Mutations of a helical minibinder against a DUF7344 domain-containing protein

A histidine on a helix of the target, with two valines nearby and arginines and glutamates around them, marks the site studied here. The target is a DUF7344 domain-containing protein from Halobacteriales.

Target sequence: MSQTTSRTTDDGRTVIDLSADERHELLAAQRRRVALAVLAERAAPTELDDLARAVAAREGEDPPAEAVERLAVSLHHVHLPRMDELGVVDYDPSANRVDTVRALATA

Starting design, a 67-residue minibinder: SLRERRARKLYDGEVIRELIRELRELLEKAKGRDEKAARRLRREIAFAEDMYREIARWLAPVEAALA

The two are predicted to dock like this:
Amino acid sequence: MSQTTSRTTDDGRTVIDLSADERHELLAAQRRRVALAVLAERAAPTELDDLARAVAAREGEDPPAEAVERLAVSLHHVHLPRMDELGVVDYDPSANRVDTVRALATA
Amino acid sequence: SLRERRARKLYDGEVIRELIRELRELLEKAKGRDEKAARRLRREIAFAEDMYREIARWLAPVEAALA
Repeated sequence: MSQTTSRTTDDGRTVIDLSADERHELLAAQRRRVALAVLAERAAPTELDDLARAVAAREGEDPPAEAVERLAVSLHHVHLPRMDELGVVDYDPSANRVDTVRALATA
Repeated sequence: SLRERRARKLYDGEVIRELIRELRELLEKAKGRDEKAARRLRREIAFAEDMYREIARWLAPVEAALA
């Protein structure tokens, strides 16, 4: 929030410019790449449980409820807070809701 | 209730511990081969460990209150 380039993609997302190290860190986890793709396809805000189901469906066919729950826990405690720290999303952990998703600047 | 919230925190903690275990396995594969990936994995592990410590800090007084 304190350092965001004010450009907008065709789909209406604000563009954010990460350093090379930050970009590699963000995209190193496949789960974060899948989560970003899901978030880019949806209108904000996105509920945690909806995100977890969509990510799980992308990672496997017909995931069991336990797998979705475990994914939601890891998204809530680790992945979404990390993405928020990097400025790519605005995550409200008390509401379990992603309020904003930003697009990464291309090279 | 406090007991239900405790159970939820314990569950969440176990999921985070499993994630950390997986990340450590990936780190061992990266060490000596891809040191940039290893550095990123160490930072991700440290972040997940911080999240686990927040859960542990929440649990400490709750365990005392329920003892």

Every structure and binding outcome described here is a computational prediction, not a measurement. In the starting model, two binder helices lie against this histidine, His77, and the target's Val73 and Val78. Each mutant is made from and compared with the template, meaning the best design so far.

(1) Asp12Glu/Arg43Lys/Phe47Ile alters both binder helices. Asp12, on the first, touches target Val73 and hydrogen-bonds to His77. On the second, Arg43 pairs with target Glu25, and Phe47 covers target Val78, Pro81 and Arg82. Predicted affinity falls sharply, and no reliable pose emerges. Each mutation preserves charge or hydrophobicity, so side-chain shape may matter, though the effects cannot be separated.

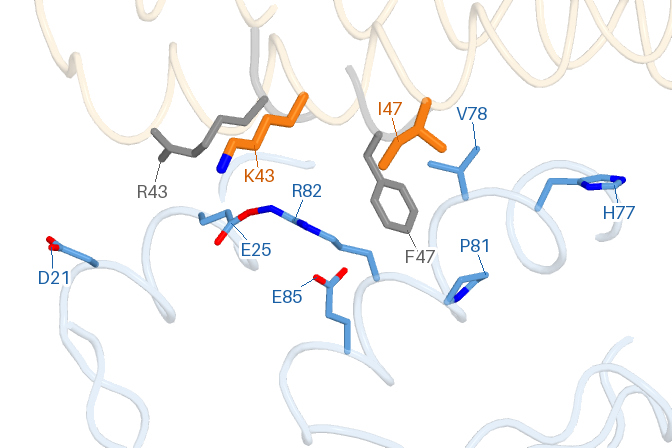
Phe47Ile and Arg43Lys near target Glu25, Val78, Pro81 and Arg82, with old side chains gray, new ones orange and target residues blue. Throughout, dashed lines are the polar contacts of just the one model drawn; the text goes by what most predictions agree on, which may be fewer bonds.

(2) Arg43Ser removes an arginine that forms a salt bridge with target Glu25 but also lies near the like-charged Arg82. Predicted affinity is essentially unchanged, and the template stays. Ser43 hydrogen-bonds to target Arg82, which, together with reduced repulsion, may offset the lost salt bridge.

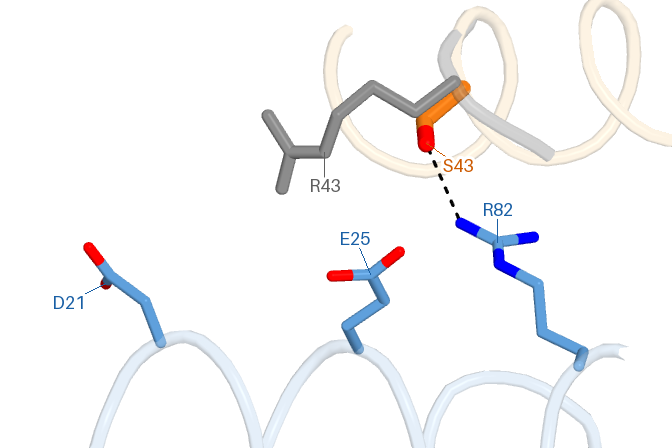
Arg43Ser beside target Asp21, Glu25 and Arg82.

(3) Ile16Asn/Glu44Pro/Ile55Gln replaces two isoleucines resting on target His77, one from each helix, and a second-helix glutamate paired with target Arg32. The mutant is predicted to bind much more weakly and cannot be placed with confidence. Polar amides may suit the histidine's ring less well, and proline both removes a charge and tends to break helices.

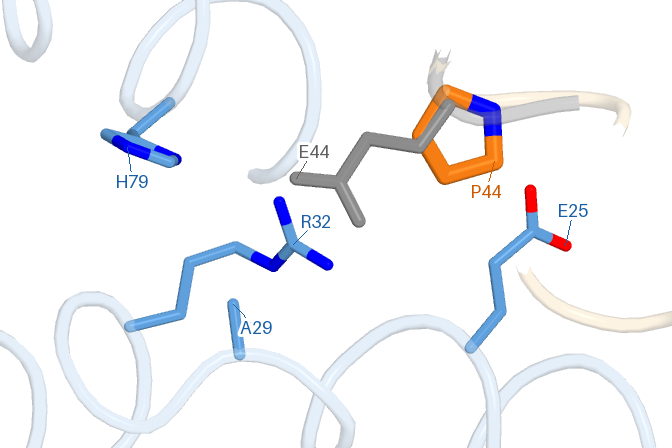
Glu44Pro, overlaid on the template's pose, near target Ala29, Arg32 and His79.

(4) Ile16Thr changes only the first-helix isoleucine that lies against target His77. Predicted affinity is far lower, with no dependable pose. Threonine keeps the branched shape but is smaller and polar, suggesting that position 16 needs hydrophobic bulk.

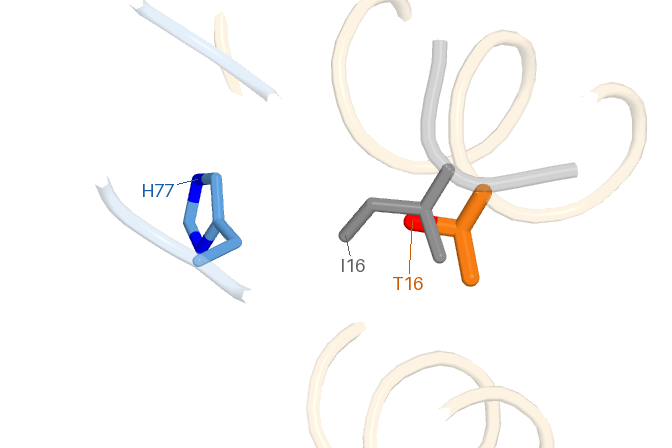
Ile16Thr, overlaid on the template's pose, beside target His77.

(5) Leu19Ile/Arg43Tyr exchanges the first-helix leucine touching target Val78 and the arginine paired with target Glu25. This mutant is predicted to bind more weakly, and its placement is uncertain. Since serine is tolerated at position 43, the lost salt bridge is a less likely cause than tyrosine's bulk or isoleucine's branching near the backbone.

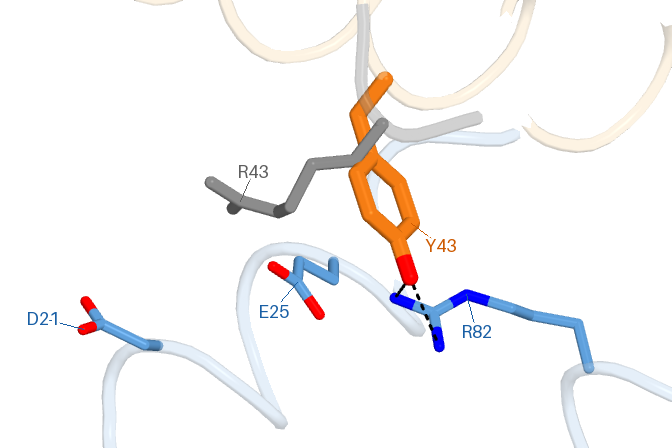
Arg43Tyr with target Asp21, Glu25 and Arg82.

(6) Tyr11Glu/Asp12Leu affects first-helix neighbors: Tyr11 leans on target Glu69 and Val73, and Asp12 hydrogen-bonds to target His77. Predicted affinity falls steeply. The model offers no trustworthy contacts, but leucine cannot make that hydrogen bond, and the new glutamate may repel Glu69.

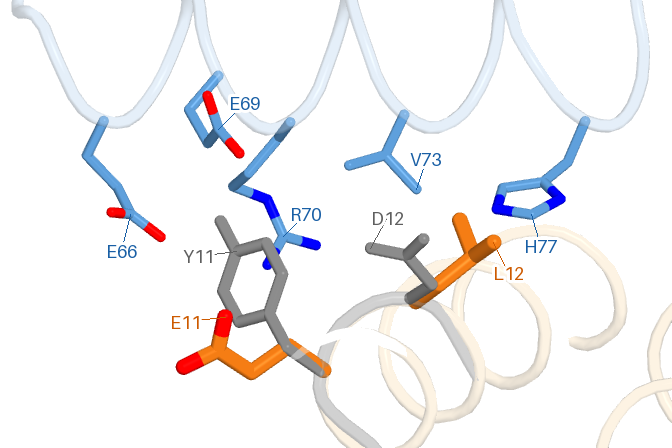
Tyr11Glu and Asp12Leu, superimposed on the template's pose, near target Glu69, Val73 and His77.

(7) Leu19Met/Glu44Met puts methionine in place of both the leucine on target Val78 and the glutamate paired with target Arg32. Predicted affinity is much lower, and the pose is unresolved. Loss of the salt bridge is a plausible cause, although neither mutation is tested alone.

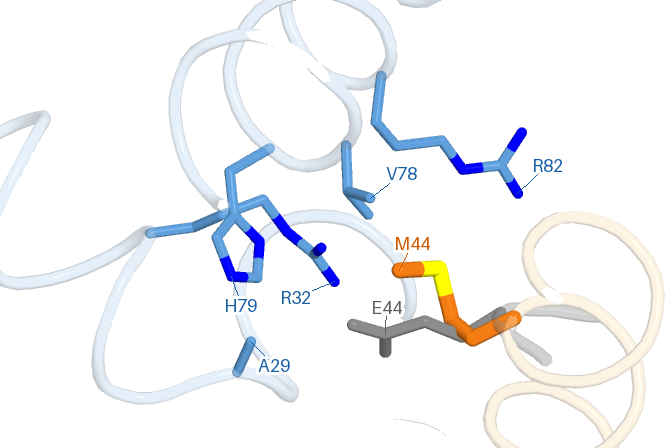
Glu44Met, superimposed on the template's pose, near target Arg32, Val78 and His79.

(8) Tyr11Phe/Val15Ala/Ile16Thr trims three first-helix residues. Tyr11 contacts target Glu69 and Val73, Val15 contacts target Arg70 and Val73, and Ile16 contacts target His77. The mutant is predicted to bind far more weakly, without a convincing pose. Ile16Thr alone causes a large drop, so little can be inferred about the other two mutations.

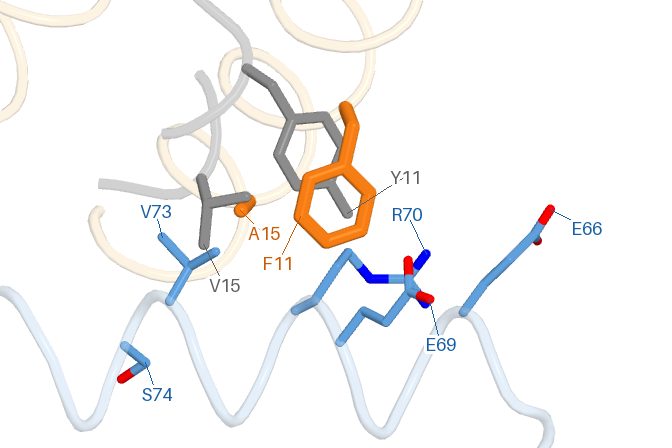
Tyr11Phe and Val15Ala with target Glu69, Arg70 and Val73.

(9) Val15Leu/Ile16Lys/Glu44Tyr replaces the valine against target Arg70 and Val73, the isoleucine against target His77 and the partner of target Arg32. Predicted affinity falls a long way, and no clear binding mode appears. A charge at hydrophobic position 16 or the loss of the acid at 44 could each be responsible.

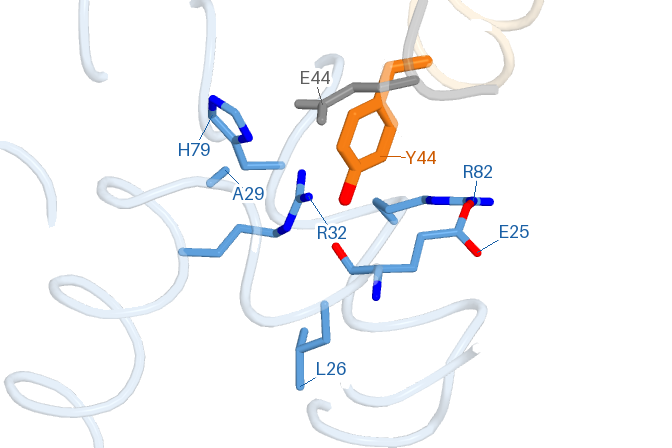
Glu44Tyr, placed in the template's pose, near target Glu25, Arg32 and His79.

(10) Met51Ala shortens a second-helix residue that rests on target His77. Predicted affinity rises greatly, and this mutant becomes the template. Ala51 still touches His77. The small, helix-favoring side chain may let the binder settle against the target where methionine crowds it.

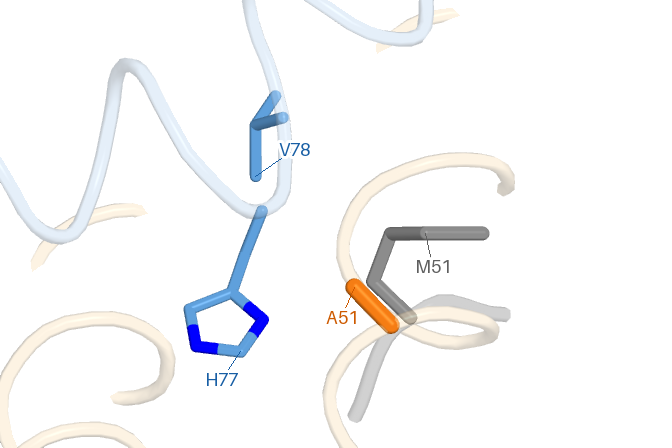
Met51Ala beside target His77 and Val78.

(11) Glu44Ala/Ala48Val removes the glutamate paired with target Arg32 and enlarges a second-helix alanine that only grazes target Val78. Predicted affinity is far lower than the new template's, and the pose is unreliable. The lost salt bridge may again contribute, as may crowding by valine.

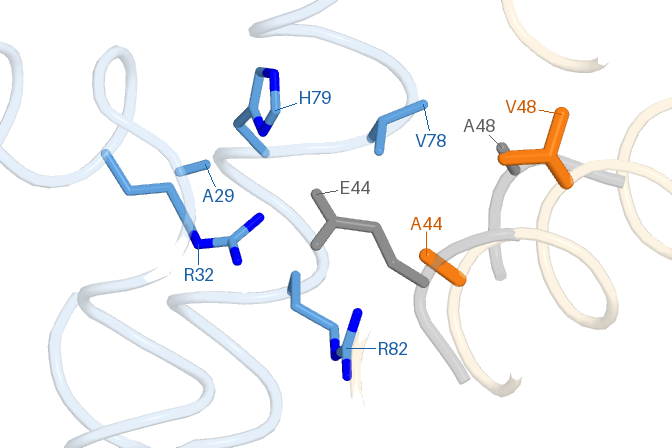
Glu44Ala and Ala48Val, placed in the template's pose, near target Arg32, Val78 and His79.

(12) Val15Trp/Glu44Asp/Phe47Gln changes the valine on target Arg70 and Val73, the glutamate reaching target Arg32, and the ring over target Val78, Pro81 and Arg82. The mutant is predicted to bind much more weakly. It adopts a different pose, with Trp15 against target Arg31, Arg70, Leu71 and Ser74. Asp44 touches target Val73 and hydrogen-bonds to His77, while Gln47 has no consistent partner. These contacts apparently fail to replace the original ones.

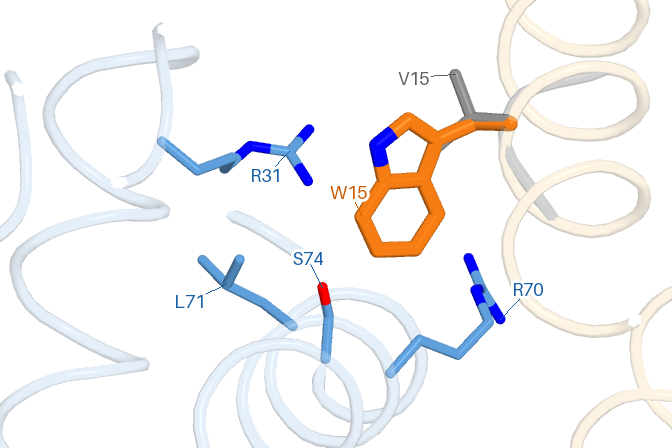
Val15Trp among target Arg31, Arg70, Leu71 and Ser74, with the template overlaid on the mutant's pose.

(13) Leu19Met/Glu22Gln changes the leucine on target Val78 and a first-helix glutamate that makes no lasting target contact. Predicted affinity is higher, and both mutations enter the template. Met19 stays on Val78, and Gln22 remains unpartnered. Elsewhere, binder Ile16 moves from target His77 to Val73, binder Arg40 gains target Ala28, and binder Phe47 gains target Glu25, while binder Glu18 and Arg43 lose their salt bridges. Flexible methionine may permit a better fit, but the charge removed at 22 could also contribute. The result points to Glu44Met as the likelier problem in mutant 7.

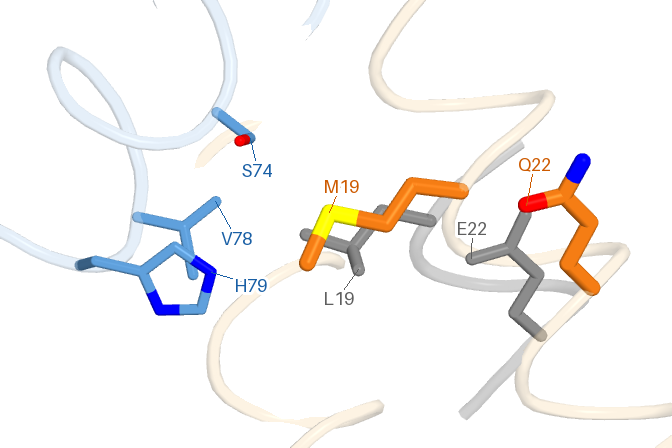
Leu19Met and Glu22Gln near target Ser74, Val78 and His79.

(14) Arg40His/Ile55Arg replaces second-helix residues that touch target Ala28 and His77, respectively. There is a large fall in predicted affinity. The binder sits differently, and neither new residue holds a contact with the target. A long, charged side chain at 55 may disrupt hydrophobic packing, though its effect is not isolated.

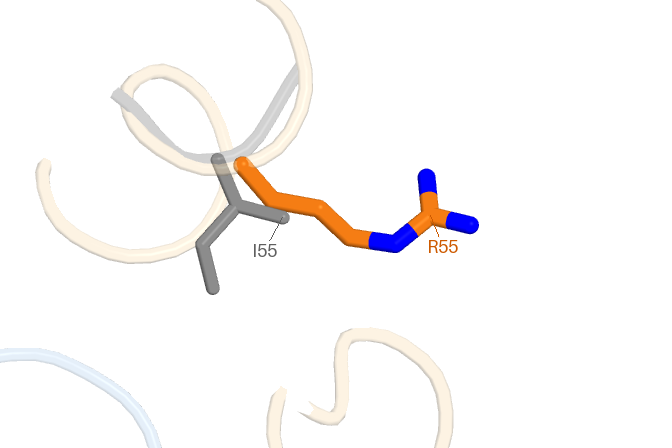
Ile55Arg, with the template overlaid on the mutant's pose and no target residue near enough to draw.

(15) Asp12Tyr/Met19Val/Ala51Ile alters the aspartate hydrogen-bonded to target His77, the methionine on target Val78 and the alanine against His77. Predicted affinity is much lower, and the model cannot settle on a pose. Larger residues at 12 and 51 may crowd the histidine, while valine at 19 may fall short of Val78.

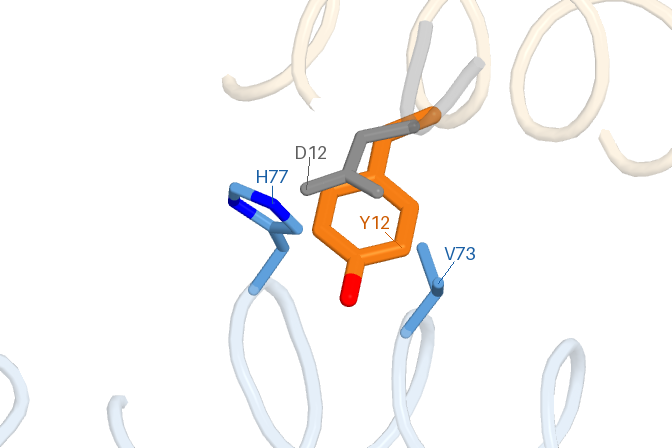
Asp12Tyr, overlaid on the template's pose, beside target Val73 and His77.

(16) Lys9Tyr/Arg40Asp/Phe47Tyr replaces a first-helix lysine that just brushes target His77, the arginine on target Ala28, and the phenylalanine now against target Glu25 and Arg82. The mutant is predicted to bind more tightly and becomes the template. The pose shifts: Tyr9 hydrogen-bonds to target Arg82, Tyr47 lies against target Arg31 and Glu59, and Asp40 has no stable partner. The tyrosine contacts may help, as may reduced positive charge facing an arginine-rich site, but no single mutation can take the credit.

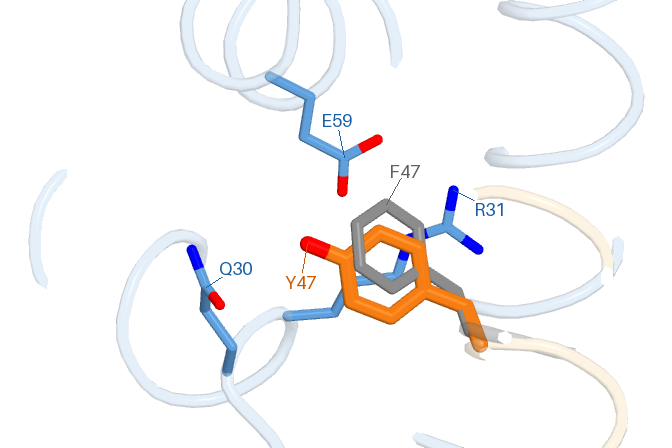
Phe47Tyr near target Gln30, Arg31 and Glu59, with the preceding design overlaid on the mutant's pose.

Mutant 16 is the best design overall. It carries Lys9Tyr/Leu19Met/Glu22Gln/Arg40Asp/Phe47Tyr/Met51Ala, has a confidently modelled interface, and is predicted to bind far more tightly than the starting design.

Final sequence: SLRERRARYLYDGEVIREMIRQLRELLEKAKGRDEKAARDLRREIAYAEDAYREIARWLAPVEAALA

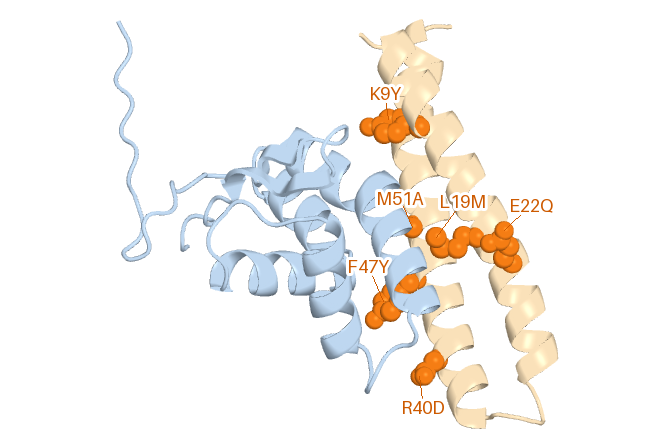
The final complex, with the target pale blue, the binder pale orange and side chains that differ from the start as orange spheres.

Against this target, the predictions favor a hydrophobic core over Val73, His77 and Val78. In the final pose, binder Ile16, Ala51, Ile55 and Trp58 surround target Val78. Binder Tyr11, Asp12 and Val15 meet target His77, with Asp12 keeping its hydrogen bond, and binder Met19 rests on target Arg70 and Val73. The clearest evidence, from single mutations, supports a sizeable nonpolar residue at 16 and a small one at 51.

Around this core, the models favor complementary charges and polar aromatic rings. Binder Glu44, Glu54 and Arg57 pair with target Arg70, Arg32 and Glu25, respectively, while Tyr9 reaches target Arg82 and Tyr47 meets target Arg31 and Glu59. Several partners differ from those at the start, so individual pairings depend on the pose. The predictions argue against polar residues at 16 and bulk at 51. They also disfavor replacing Asp12, Glu44 or Ile55, although that evidence comes only from combined mutations.